# Mutants of a minibinder against isocitrate lyase

Target, isocitrate lyase: MAMRTQPLGPSSGRVWARSFGTRRLSIVARASTKSSRTDRLRELLKGPKIIKGPCCHDALSAKLIEQAGFDFAFMSGFCTSAARLGAPDTGLLSYSEMVDQGRYVNEATRAIPIIGDGDTGYGNAMNVKRTVRGYAAAGFAGILIEDQTWPKSCGHVRNKKVVPRAEAVARIRAAVDAREEGADILIVARTDARQAESLEEALARAEAFAEAGADVLFIDALASVDEMRAFCGLGGAAAGVPKMANMLEGGGKTPILSPEELEGVGFSLVAYPLSL

Starting binder: SMTDEEYLERFEQIAKAIYNIIKENVSPEEAKKYFYLIMAAQAIFDHKYFGIDLKELIEIVKKVMQ

Predicted structure:
């Protein structure tokens, strides 16, 4: 069994009421004395070096990625759809299928933090909270929530559409609420507004997501290094929040940069996912 | 609309980045093994879903390992 287990209960929890077990068990220290993959991801993001991860799609690929020494992995909706359905990523997978795949991926690995693709959260604010809690229970160290419309278009529209900013922020707030209510998982807030609206709107959304409490910010489809610098240089609430880069073969105008170049711009993590 | 040639250039850039990351973390022999295994899934997906010629993708993977 690859899953880690924990001894039953805090080690002699109340039995440490000798002088009052304050150092053996504190409510705050309980989660921090038991290293989780979420704790590992949080610590990696505080470090000075950009962390790097490719995409996984099943237990075998996740195990290989861990053995190869990557810092994290991303379980994308595209890769999961391809692996489970043999079908393009057009929104065909359900919440339950993503959680099911995540359980196997996280079971097959020992320590690597894995970020799961949570799409739009699969519905309203209550669905977003359910999705965040479910991904945490599946063992993901992070969940990505995005602001595209749901369901994805089934017609004439080739362009991405995003929901109004207030609704996008409400999704992230719901995700953060689930974390604050006890889900052990980091919230990666993605906006698609650069492509759907403008760089200015994408930057505004990133700052609003930071104010809402997102752990990581991600603007998809940045079109130049100058735009990357503008994103990484955001002030205010966003100034101290890690930024994620995504390097895609089919990623349009987004320049492909090395980890060292991305680190120099100000990114804290980079995904090298399979083509989309 | 990206041409196949442009796609292959970006694929090579990404493959080099992945291989360099692996080489930092494991022995040279293990690096080639892990790189090939990881990139096989990538090449198959690119061929299957984007119509990129599989022979071209495999040749790039081999080139990067040299």
């Amino acid at each position: 069994m690859a899953m880690r287990t924990q001894p039953l209960g805090p080690s002699s929890g109340r039995v440490w009421a000798r002088s009052f077990g304050t150092r053996r068990l504190s409510i705050v220290a309980r989660a921090s004395t038991k290293s989780s993959r979420t704790d590992r991801l949080r610590e990696l993001l505080k470090g000075p070096k950009i962390i790097k991860g490719p995409c996984c799609h099943d237990a075998l690929s996740a195990k290989l990625i861990e053995q190869a020494g990557f810092d994290f992995a991303f379980m994308s909706g595209f890769c999961t759809s391809a692996a489970r359905l043999g079908a393009p990523d057009t929104g065909l997978l359900s919440y339950s299928e993503m959680v099911d795949q995540g359980r196997y991926v996280n079971e097959a690995t020992r320590a690597i933090p894995i970020i799961g693709d949570g799409d739009t959260g699969y519905g309203n604010a209550m669905n977003v909270k359910r999705t965040v809690r479910g991904y945490a229970a599946a063992g993901f160290a992070g969940i990505l929530i995005e602001d595209q419309t749901w369901p994805k278009s089934c017609g004439h529209v080739r362009n991405k559409k995003v929901v109004p900013r207030a609704e996008a922020v409400a999704r992230i707030r719901a995700a953060v609420d689930a974390r604050e209510e006890g889900a052990d998982i980091l919230i990666v807030a993605r906006t698609d507004a650069r492509q759907a609206e403008s760089l200015e709107e994408a930057l505004a959304r990133a700052e609003a997501f930071a104010e809402a409490g997102a752990d990581v910010l991600f603007i998809d489809a940045l079109a130049s290094v100058d735009e990357m610098r503008a994103f990484c240089g955001l002030g205010g609430a966003a100034a101290g929040v890690p930024k994620m880069a995504n390097m895609l073969e089919g990623g349009g105008k987004t320049p492909i940069l090395s980890p060292e170049e991305l680190e120099g711009v100000g990114f804290s993590l980079v995904a090298y996912p399979l083509s989309l | 609309s990206m041409t196949d040639e442009e796609y292959l250039e970006r694929f090579e850039q990404i493959a080099k980045a992945i291989y360099n990351i692996i080489k930092e973390n494991v022995s040279p022999e293990e690096a080639k093994k892990y790189f090939y295994l990881i990139m096989a899934a990538q090449a198959i997906f690119d061929h299957k879903y984007f119509g990129i010629d599989l022979k071209e993708l495999i040749e790039i993977v081999k080139k990067v390992m040299q």

All structures and binding outcomes described here were computed rather than measured.

1. With I14D, I21V and I38V applied to the starting binder, the first parent, binding was predicted to weaken sharply. In helix 1, I14 had rested against target L248, E249, I256 and Y272, and I21 against target K52, F70, P259 and Y272. I38 in helix 2 had only grazed the surface. The mutant could not be placed reliably. An aspartate among nonpolar groups and beside a glutamate was a plausible cause, though the changes were not separated.

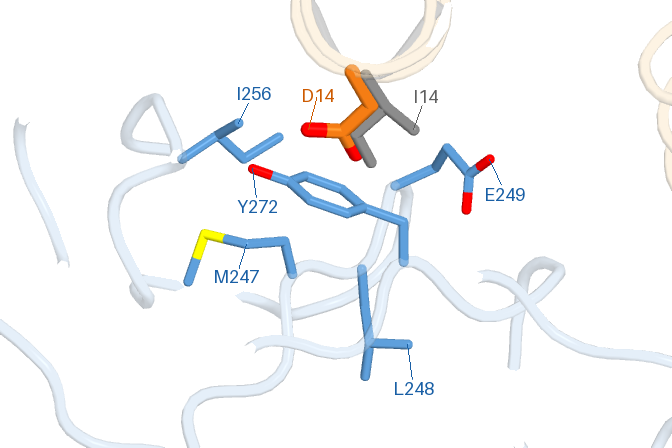
I14D overlaid on the parent's pose near target L248, E249, I256 and Y272, with the old side chain gray, the new one orange and target residues blue. Each close-up shows one of several predicted models, with close polar atoms joined by dashes; the description keeps to bonds found in a majority of the models.

2. As a result of I14M alone, much of the predicted affinity was lost. Methionine kept target I256 and Y272 and reached M247, but gave up L248 and E249, while binder Y34 left target L64. Since both side chains are hydrophobic, the branched shape of isoleucine probably mattered.

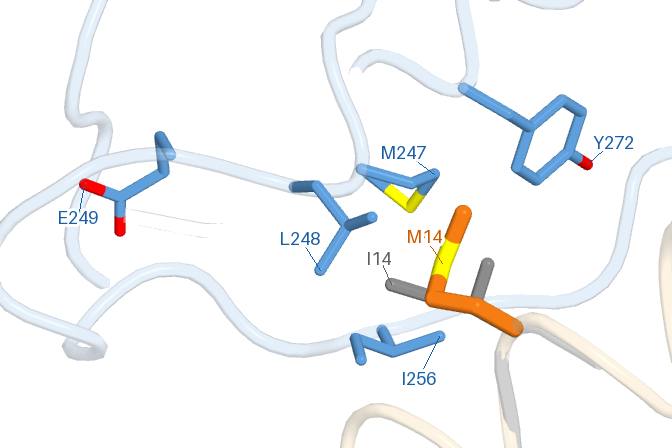
I14M among target M247, L248, E249, I256 and Y272.

3. Modeling suggested that, upon Y7F, the binder gained affinity, and this mutant became the parent. The helix 1 ring lay against target E249 and G250 with or without its hydroxyl, and binder D46 newly touched target E249. These contacts did not explain the gain, although removing the hydroxyl may have lowered the cost of shedding water.

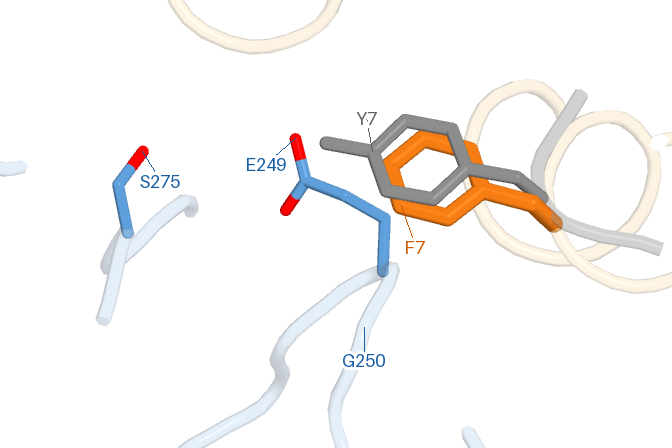
Y7F beside target E249, G250 and S275.

4. Versus the parent, the M2L, F11N and D46H mutant was predicted to be a far weaker binder. M2, in the N-terminal loop, had covered target G250 and G252. F11 in helix 1 had brushed target E249, and D46 in helix 2 had sat against that same acid. No dependable binding mode emerged for the mutant, so the loss could not be traced to any one change.

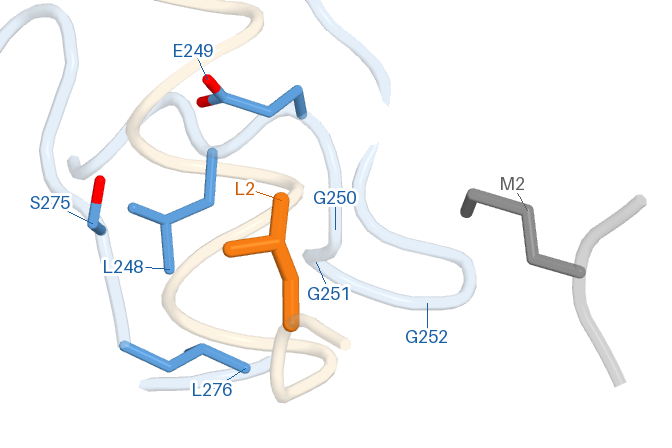
M2L overlaid on the parent's pose near target G250, G251, G252 and L276.

5. When I14M, I18L and F50A were applied, binding was expected to weaken greatly. M14 held target L248 and Y272 but lost E249 and I256, and binder M2 came away from the target glycines. L18 in helix 1 added target F70 to its contact with Y272. Position 50 in helix 2 had no lasting contact before or after. Because I14M had been costly alone, it was the likeliest cause.

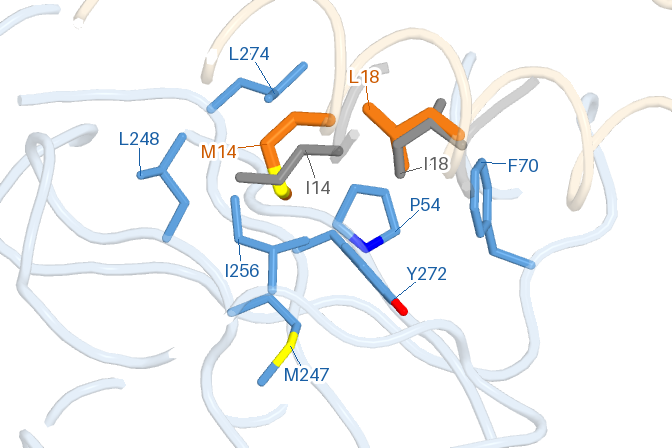
I14M and I18L with target F70, L248, I256 and Y272.

6. R10D, D46E and Y49R together brought a large loss of computed affinity. R10 in helix 1 had hydrogen-bonded to the target backbone at L248, E249 and T254. Aspartate, shorter and unable to donate such bonds, lost them all and put a negative charge by target E249. Binder E46 reached target L274 but also stayed near E249, and R49 in helix 2 traded target P88 for F78. Lost bonds and charge repulsion probably both contributed.

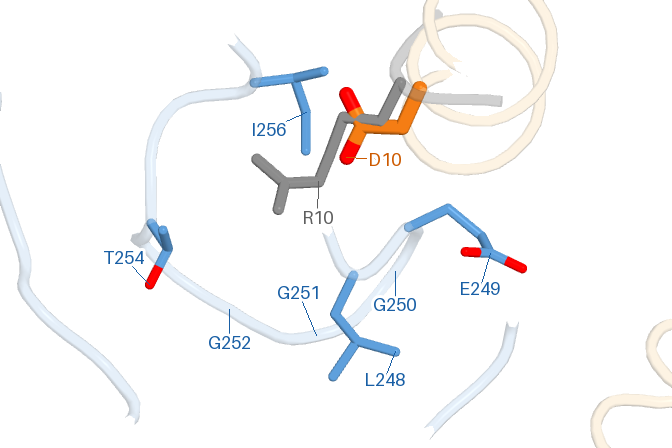
R10D beside target L248, E249, T254 and I256.

7. Modeling indicated that, upon A17I, I18L and D46N, the binder gained affinity, and the mutant became the parent, with F7 retained. In helix 1, both new side chains kept target Y272, while I17 added P259 and L18 added P54, F70 and L274. N46 removed a like charge near target E249, hydrogen-bonded to the backbone of target L274 and touched S275. Elsewhere, binder R10 bonded to the backbone of target G252, and binder F7 left target E249 and G250. Fuller hydrophobic coverage and reduced repulsion were both plausible reasons, but their shares were unresolved.

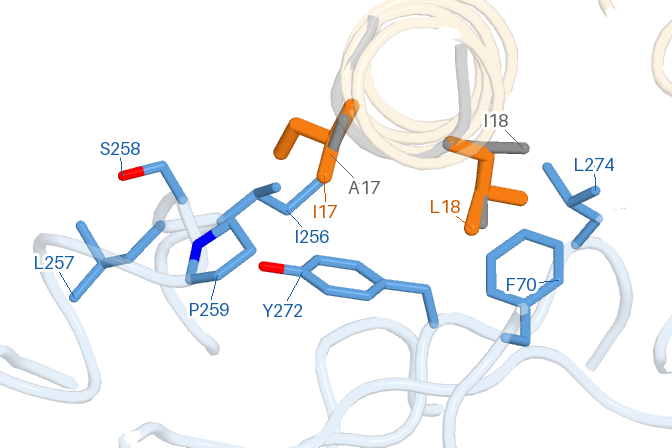
A17I and I18L with target F70, P259, Y272 and L274.

8. Against the new parent, the F7Y, F11L and I21T mutant was the weaker binder in the prediction. Y7 returned to target E249 and G250, and L11 exchanged target L274 for E249. The smaller, polar T21 kept target K52 and F70 but lost P259 and Y272. Thinner packing there may have hurt, as may restoring the tyrosine that had been less favorable earlier.

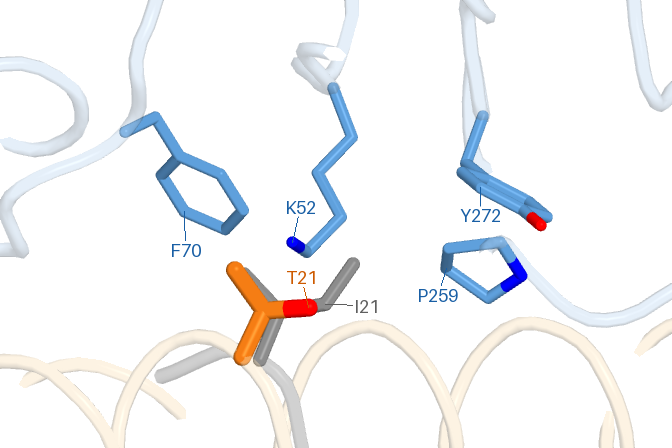
I21T among target K52, F70, P259 and Y272.

9. With R10Y applied, the hold on the target was predicted to weaken. Tyrosine kept target L248 and I256, added M247, and bonded to the backbone of P273 instead of G252. Binder I14 meanwhile lost target M247 and L248, and binder M2 lost target G252. The ring seemed to take over surface that I14 had covered, and its new hydrogen bond apparently did not compensate.

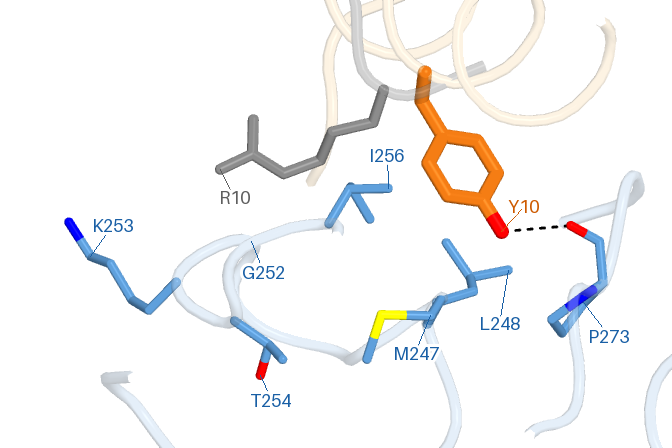
R10Y with target M247, L248, G252, I256 and P273.

10. As a result of Q13F, I14V and L18F, all in helix 1, modeled affinity fell steeply. F13 added target L257 to I256, but V14 kept only target Y272, giving up M247, L248, I256 and L274. F18 also lost target L274. Shortening residue 14 was the leading suspect, given its sensitivity in mutant 2, although either new ring could have contributed.

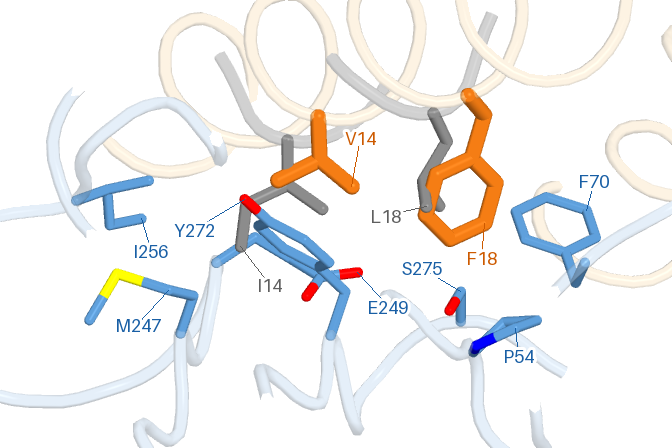
I14V and L18F with target P54, F70, M247, I256 and Y272.

11. Modeling suggested that, upon Y49N, the binder retained about the same affinity, and the parent was kept. Y49 had bonded to the backbone of target A82 and lain across A82, G86 and P88. Asparagine lost that bond and touched target F78, A87 and P88. Neither the ring nor its hydrogen bond appeared essential.

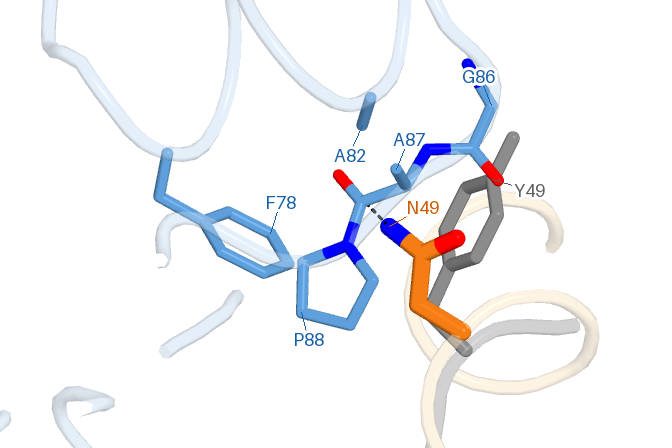
Y49N near target F78, A82, G86, A87 and P88.

12. Versus the parent, the I21V, F45G and Y49T mutant was expected to bind far more weakly. V21 lost target P259 and Y272, as threonine had. F45 in helix 2 had covered target H57, C79 and A82, whereas glycine made no stable contact, and T49 only skimmed target A82. Packing thus shrank on both helices, and glycine may also have loosened helix 2.

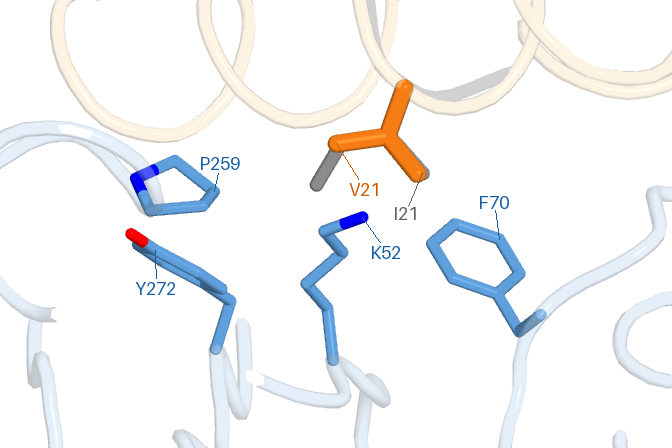
I21V among target K52, F70, P259 and Y272.

13. When V26H was applied, binding was predicted to persist essentially unchanged, and the change was not carried forward. In the loop between the helices, histidine kept the contact with target A68 and added a hydrogen bond to its backbone. Binder N25, however, lost its bond and packing with target G69, so the effects may have canceled.

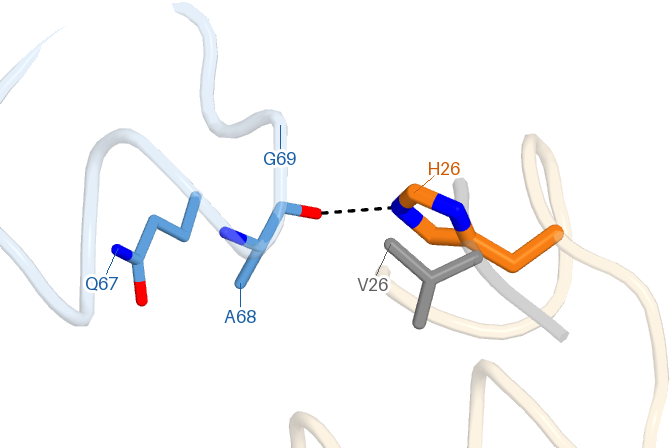
V26H beside target Q67, A68 and G69.

14. Following E24Y, A41W and F50W, predicted affinity was lost. Y24 in helix 1 removed a like charge near target E260 but found no steady partner. In helix 2, W41 settled on target H57, which alanine had scarcely reached, and W50 met target F78 and L276 as phenylalanine had. Binder L18 lost target P54, and binder N46 lost its packing with target S275, hinting that the added bulk disturbed the fit.

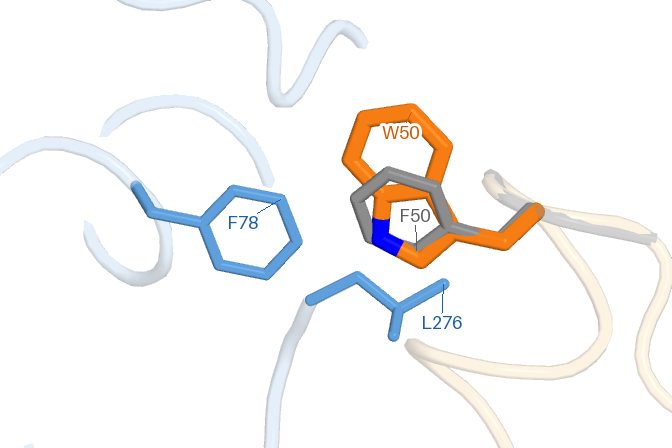
F50W beside target F78 and L276.

The best design overall was mutant 7, which carried Y7F, A17I, I18L and D46N. It was predicted to bind far better than the starting binder, with a confidently modeled interface.

Final binder: SMTDEEFLERFEQIAKILYNIIKENVSPEEAKKYFYLIMAAQAIFNHKYFGIDLKELIEIVKKVMQ

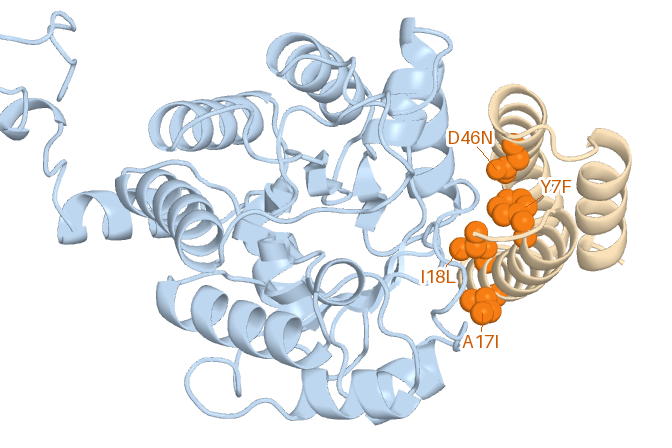
The final complex, with the target pale blue, the binder pale orange and the Y7F, A17I, I18L and D46N side chains as orange spheres.

For this target, the predictions favored an aliphatic face on binder helix 1, with I14, I17, L18 and I21 gathered around target Y272 and reaching F70, I256 and P259. Isoleucine at 14 had the most direct support, since even methionine was costly. Single changes also favored arginine over tyrosine at 10, where it bonded to the target backbone, and phenylalanine over tyrosine at 7. On helix 2, evidence from combined changes favored an aromatic F45 against target H57, C79 and A82, and a neutral hydrogen-bonding N46 by target L274. Binder positions 26 and 49 tolerated histidine and asparagine, respectively. Also on combined evidence, the predictions argued against acidic side chains near target E249, smaller residues at binder positions 14, 21 and 45, and paired tryptophans at 41 and 50.